The target is a GNAT-family acetyltransferase domain protein from Megasphaera. Its site consists of a helix and the adjoining loops, approached by a 68-residue minibinder with two helices.

Target sequence: MEIRQATTADIDAVEATYTELLTYEAAHGTASNWVLGLYPVRRTAELAVGEGSMFVLTEGGKLCASMILNEKQGKEYRLIPWRYVHDAKEIMVLHTLCIPPSQQRRGYGKKMVLYALEYAAAHGYKAVRIDTWFYNTAAAALYTACGFRFAGTASTKLEGVIDEEEKFFECKITG

Starting binder: MMSEEEYNRRRRMRQAIIVLRQLPKLMERMRRSSSSSSDDDSSSSSSSSASLRRMLAALLAALLALLQ

The predicted pose of the binder on its target:
Amino acid sequence: MEIRQATTADIDAVEATYTELLTYEAAHGTASNWVLGLYPVRRTAELAVGEGSMFVLTEGGKLCASMILNEKQGKEYRLIPWRYVHDAKEIMVLHTLCIPPSQQRRGYGKKMVLYALEYAAAHGYKAVRIDTWFYNTAAAALYTACGFRFAGTASTKLEGVIDEEEKFFECKITG
Amino acid sequence: MMSEEEYNRRRRMRQAIIVLRQLPKLMERMRRSSSSSSDDDSSSSSSSSASLRRMLAALLAALLALLQ
């Protein structure tokens, strides 16, 4: 098992994991509130790889999970009463954590989030922030188990969905 | 107050509309991809074309599931 920065060779596999997850959620109910064909898409992975911000978990040569680590905060982040306040360049944001259904329940989500915290400490970040759909209870439980605190909620608008409430989490980096 | 069942039905319908909106965009990408690959047939565009067809199939499957 290895977690590393993605390269362009990984993009096909990352796209396949997005498609697997979002096809499954269309049939069985959404946890992510993402929509196949809208977000995340292949272009999401291409941009993240090009910026050096995509990370993947592989096991036996198989791509099992992916996430994006960068300094980009959505507009709604300004509405949150964060406890750990720093310049934006000192705050890392975890985006687009994707574990396809075939790879779930193997602890990969926890391994990815803990890797992100170690990465943040190694690169001088002071805090890590995450947002997730209000009803994504599995993601909220995962972040809490990894040491994140709930920091607040904010409304966003995603085309075609009724409920755009997001929960926001933060973790102090004491490194 | 809206029942959980009615809430989920409305949410599935909104998602179906979003998926429908992606189909013309994907078909246009497939048309452009097909046109650009006509001169150089083996090296770069064929995996992109297969990926677009797989996405089309996935969008159609998602649409059918959401409308059930």

Initially, the binder's first helix lies along target loop residues Thr30, Val35, Gly37 and Leu38, while its second meets Ala26, Ala27 and Leu36. Every structure and outcome here comes from computation rather than measurement.

The first candidate carries V19I and Q22N in the first helix, where Val19 grazes target Val35 and Leu36, and Gln22 rests on target Gly37. With these in place, the binder is predicted to underperform the starting design, which remains the current lead. The variant cannot be placed reliably; perhaps the shorter amide fails to reach the loop.

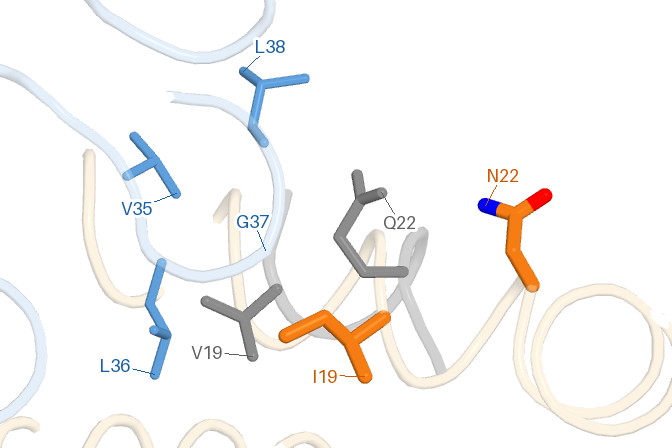
Q22N and V19I overlaid on the earlier pose near target Val35 through Leu38, with old side chains gray, new ones orange and target residues blue. The close-ups each come from a single predicted structure, whose polar contacts are dashed; the text goes by what most predictions agree on, which may be fewer bonds.

Next come Y7T, I18V, A62G and A65K. Binder Ile18 sits against target Val35 and Leu38, and Ala65 against target Ala27; the other two make only glancing contact. Predicted affinity declines from the current lead. The pose is uncertain, and lost hydrophobic bulk or a helix loosened by glycine could contribute.

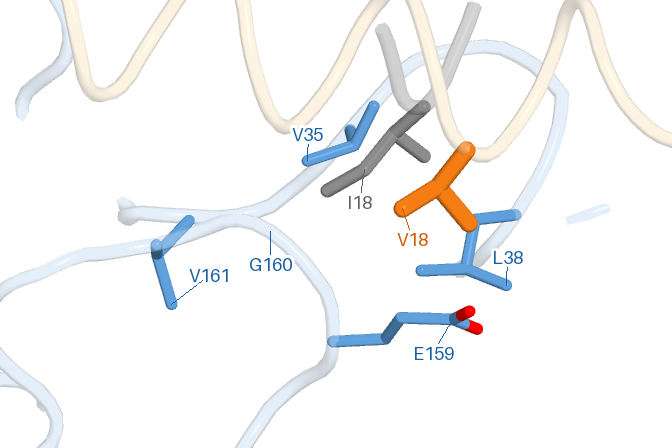
I18V overlaid on the earlier pose, beside target Val35, Leu38 and Val161.

R12I, R21N and L66V replace two first-helix arginines without steady partners and the second-helix leucine touching target Ala26. Against the current lead, this variant is expected to bind more weakly. No dependable pose emerges, possibly because valine reaches less far and suits helices less well.

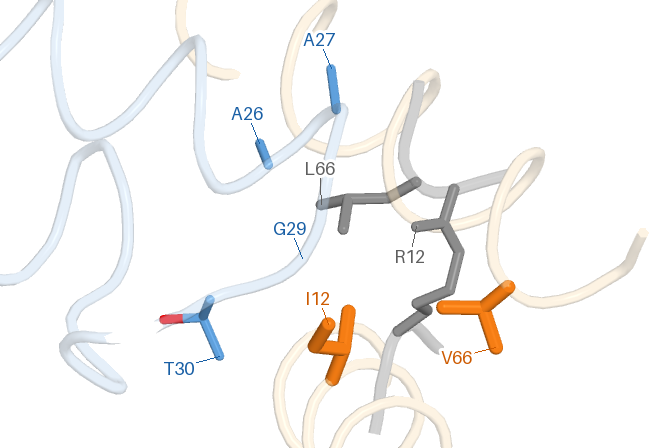
R12I and L66V, with target Ala26, Ala27 and Thr30.

R21A and S48R alter one residue in each helix, neither engaging the target. The modelled binder may well bind just as before, and the current lead stays. Neither replacement finds a partner, which probably explains the indifference.

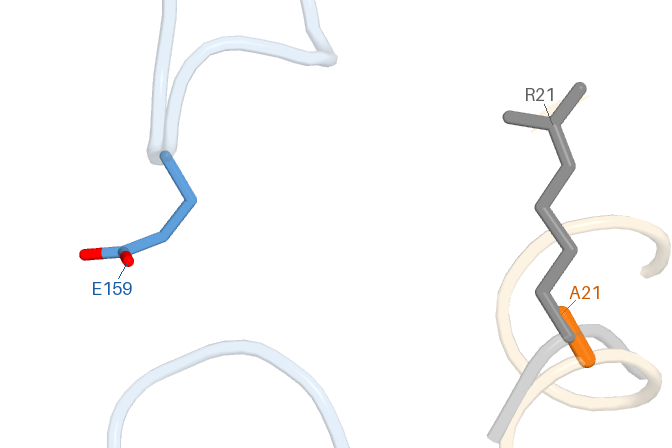
R21A near target Glu159.

R14V, I18Y and Q22P change the first helix's unengaged Arg14 and its contacts with target Val35, Leu38 and Gly37. In a word, the prediction is worse. The placement is unresolved; proline may distort the helix, or tyrosine may crowd the loop.

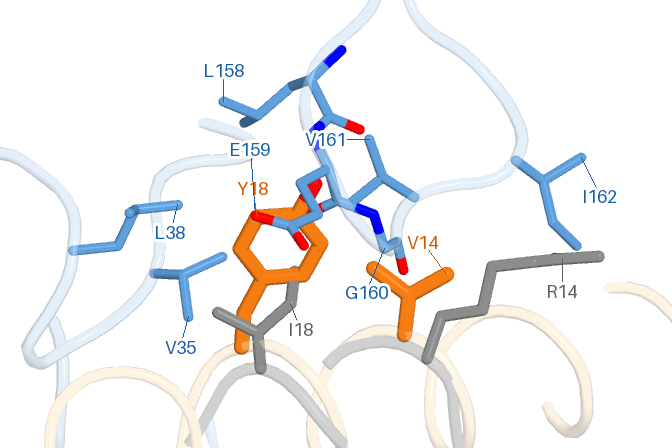
I18Y and R14V overlaid on the earlier pose, near target Val35, Leu38 and Ile162.

R12N and L66T revisit the partnerless Arg12 and the leucine on target Ala26. Computation places the pair below the current lead. Again there is no trustworthy pose. Threonine, like valine, is short and beta-branched, which may matter, although binder Arg12 changes both times too.

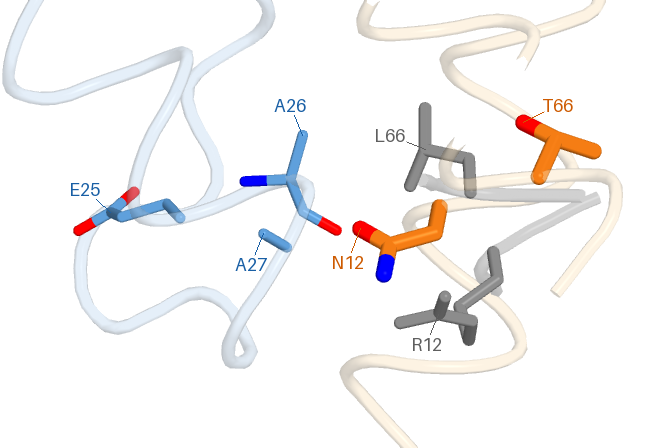
L66T and R12N overlaid on the earlier pose, with target Glu25, Ala26 and Ala27.

Q15N and L59F edit both helices. Binder Gln15 skims target Thr30 and Asn33 through Val35, while Leu59 leans on target Leu36. With both in place, the binder is predicted to outperform the current lead by far, and replaces it. Asn15 settles against target Val35, and Phe59 spans target Thr19 and Leu36. The pose shifts: binder Val19 gains contact with target Leu36 as Met55 loses it, and binder Arg29 forms a salt bridge with target Glu15, though near the target's like-charged Arg42. Better seating of both helices plausibly explains the gain, which cannot be assigned to either edit alone.

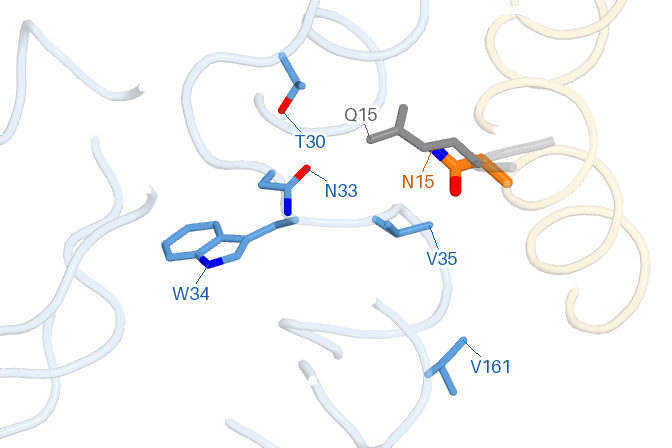
Q15N beside target Thr30, Asn33, Trp34 and Val35.

Q22L and L66I replace the residues touching target Gly37 and Ala26. Predicted affinity falls steeply from the current lead. The model offers no reliable arrangement; losing a polar amide beside the target backbone, or adding beta-branching in the second helix, could be responsible.

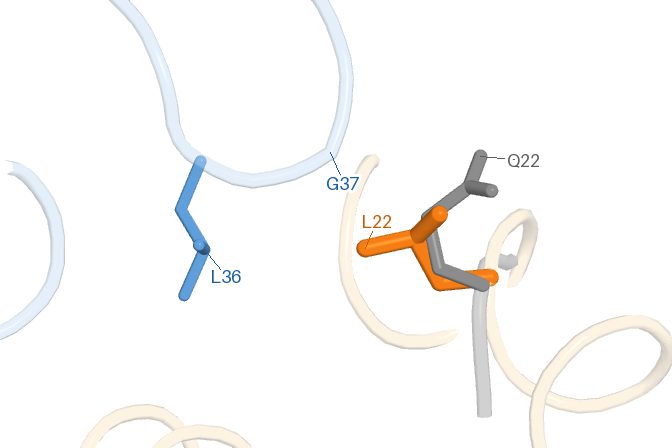
Q22L overlaid on the earlier pose, by target Leu36 and Gly37.

R11H, V19I and A58Y act on a hydrogen bond to target Asn33, a contact with Leu36, and a light touch on Thr19 and Thr23, respectively. This variant is expected to bind far more weakly than the current lead. His11 loses the hydrogen bond, Ile19 keeps its partner, and Tyr58 presses on both threonines, while the binder's N-terminus gains target Tyr135 and Glu165. The lost bond or the extra bulk may outweigh those additions.

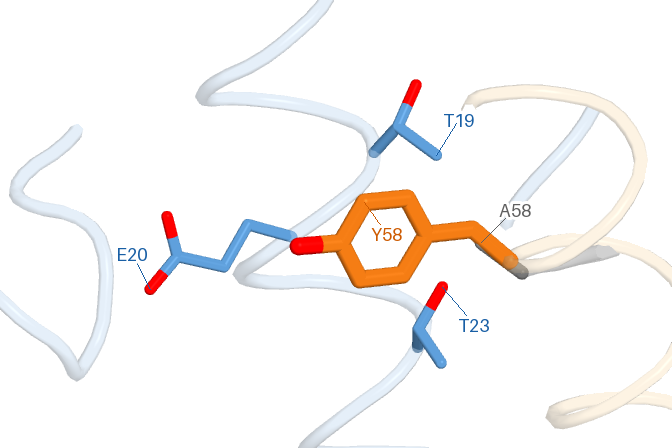
A58Y beside target Thr19, Glu20 and Thr23.

Another candidate combines R14K, S37I and F59H. Binder Arg14 lies on target Ile162, Ser37 is unengaged in the connecting loop, and Phe59 covers target Thr19 and Leu36. The modelled binder may well bind far less avidly. Lys14 keeps its partner and hydrogen-bonds to the target's Val161 backbone, binder Tyr7 bonds to the target's Asp163 backbone, and His59 retains only Leu36. These contacts do not explain so large a drop.

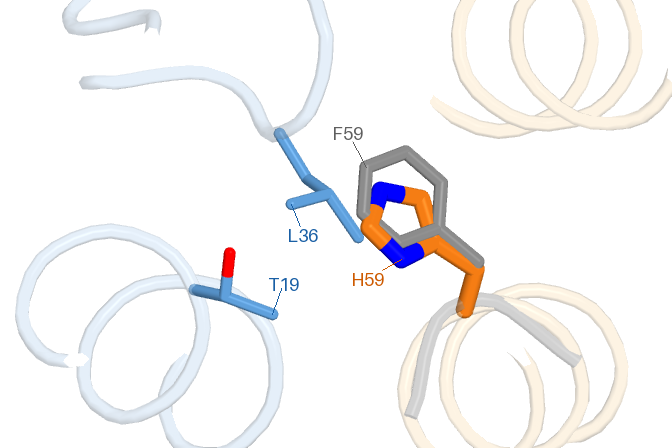
F59H with target Thr19 and Leu36.

Q22M and L66Y try other side chains against target Gly37 and Ala26. Summed up briefly, the prediction is much worse. No convincing pose results, suggesting that hydrophobic bulk alone cannot substitute at one or both positions.

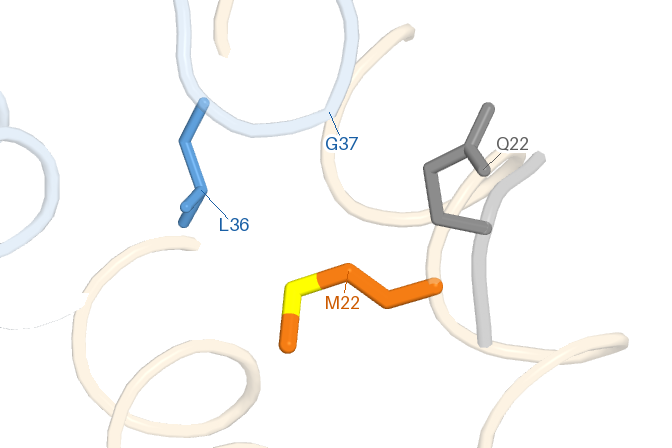
Q22M overlaid on the earlier pose, by target Leu36 and Gly37.

N8E and S49L, at helical positions without steady partners, accompany F59H at the contact with target Thr19 and Leu36. Computation places this candidate above the current lead, and all three edits carry forward. His59 again keeps only Leu36, and the others gain no steady contact, leaving the improvement unexplained. Histidine's opposite fortunes suggest that its companion edits make the difference.

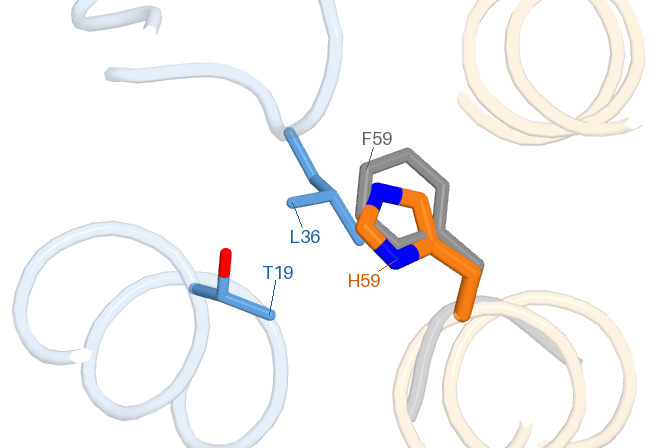
F59H beside target Thr19 and Leu36.

E4K, R11Q and M13P in the first helix join S51R in the second. Binder Arg11 now only brushes target Thr30, and the rest lack steady contacts. With these in place, the binder is predicted to outperform the current lead, and succeeds it. Lys4 hydrogen-bonds to the target's Thr30 backbone and lies against its Trp133 and Tyr135. Arg51 forms salt bridges with target Asp12 and Glu15, despite nearby Arg42, and binder Met1 gains target Phe134, Tyr135 and Glu165. Gln11 and Pro13 are unengaged. Added grip at both ends of the site probably helps, though no edit is isolated.

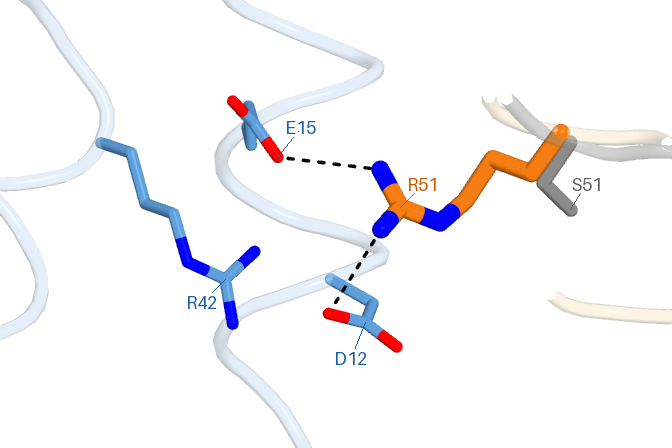
S51R with target Asp12, Glu15 and Arg42.

M2P, R21A and D40P follow. Of these binder residues, only Met2 engages, through a backbone hydrogen bond to target Tyr135. Predicted affinity shows no real departure from the current lead, which stays. Pro2 preserves the bond, so the side chain there seems to matter little.

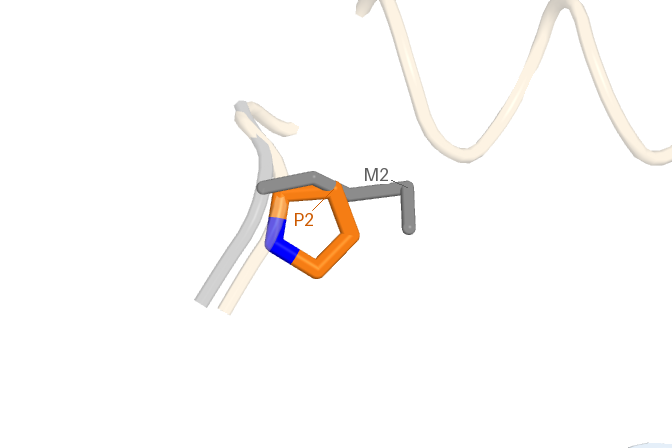
M2P, with no target residue close enough to draw.

R21A and S42G change two helical residues without target partners. This variant and the current lead are expected to bind about equally, and neither edit is kept. Both positions remain unengaged, presumably leaving the interface undisturbed.

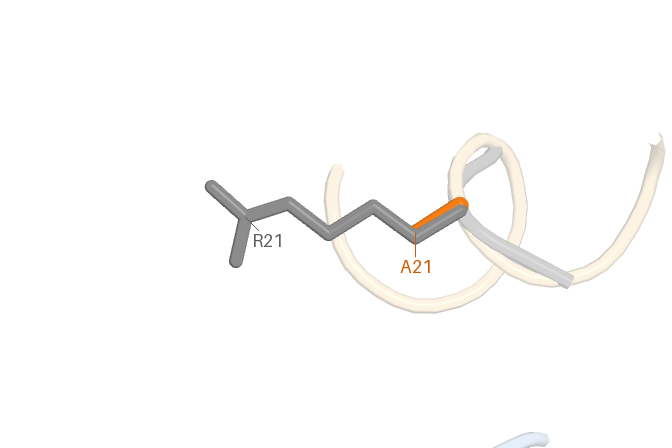
R21A, with no target residue within drawing range.

M1F, R29H, M55R and A62V arrive together. Binder Met1 touches target Phe134, Tyr135 and Glu165, Arg29 and Met55 meet target Glu15, and Ala62 sits on target Thr23. The modelled binder may well bind less avidly. Phe1 and His29 disengage, Arg55 pairs with Glu15 near target Arg42, and Val62 adds target Ala26 and Leu36. Binder Ile18 trades target Gly37 for Val161 and Ile162, while binder Val19 loses Leu36 and Gln22 loses its hydrogen bond to Gly37. A looser hold on that loop may contribute.

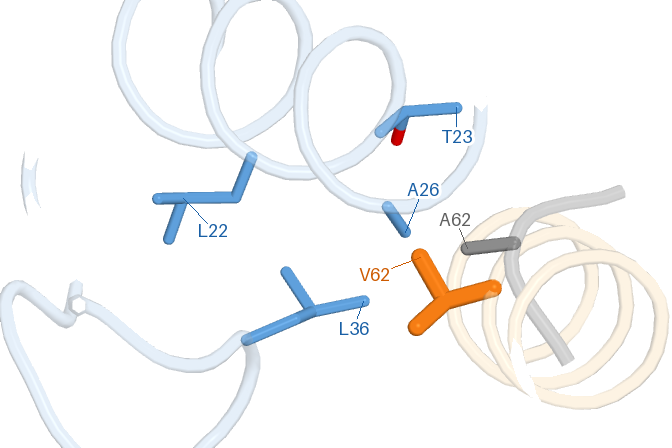
A62V among target Leu22, Thr23, Ala26 and Leu36.

V19I, A58V and A62V enlarge the valine on target Leu36 and both second-helix alanines on target Thr23. In short, the prediction is far worse. All three replacements touch Leu36, and binder Arg14 bonds to the target's Val161 backbone, but Ile18 leaves target Gly37, and Arg29 and Met55 leave target Glu15. The extra bulk may prop the helices away from those partners.

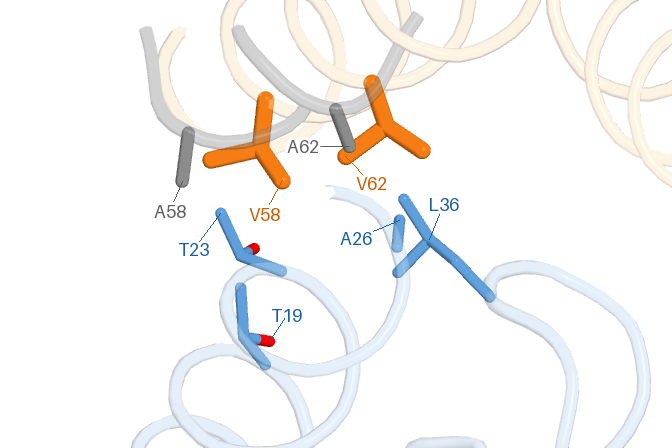
A62V and A58V with target Thr19, Thr23, Ala26 and Leu36.

The best design overall carries E4K, N8E, R11Q, M13P, Q15N, S49L, S51R and L59H, the last by way of phenylalanine. Its interface is confidently modelled, and it is predicted to bind far better than the start.

Final binder: MMSKEEYERRQRPRNAIIVLRQLPKLMERMRRSSSSSSDDDSSSSSSSLARLRRMLAAHLAALLALLQ

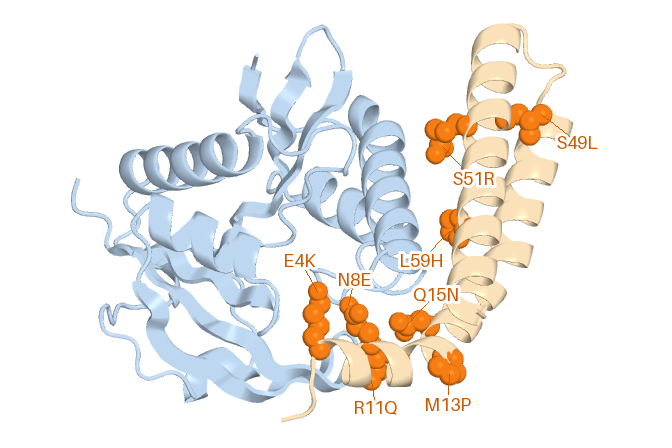
The final complex, with the target pale blue, the binder pale orange and side chains that differ from the start as orange spheres.

The predictions favor a close fit to the target loop from Val35 to Leu38: compact Asn15, aliphatic Ile18 and Val19, a Gln22 amide reaching the target's Gly37 backbone, and a ring at binder position 59 against target Leu36. Along the target helix, they favor small alanines at binder positions 58, 62 and 65, with Leu66 on target Ala26.

At one edge, they favor positive side chains, binder Arg29 and Arg51, facing the target's acidic Asp12 and Glu15 patch. At the other, binder Met1, Lys4 and Tyr7 lay long or aromatic side chains over target Trp133 through Tyr135, with binder Glu8 bonding to the target's Thr30 backbone and Arg14 resting on target Ile162.

They argue against replacing binder Ile18, Gln22 or Leu66, or enlarging positions 19, 58 and 62, although each warning rests on combined edits. On this surface, a bulkier side chain can gain contacts while predicted binding falls.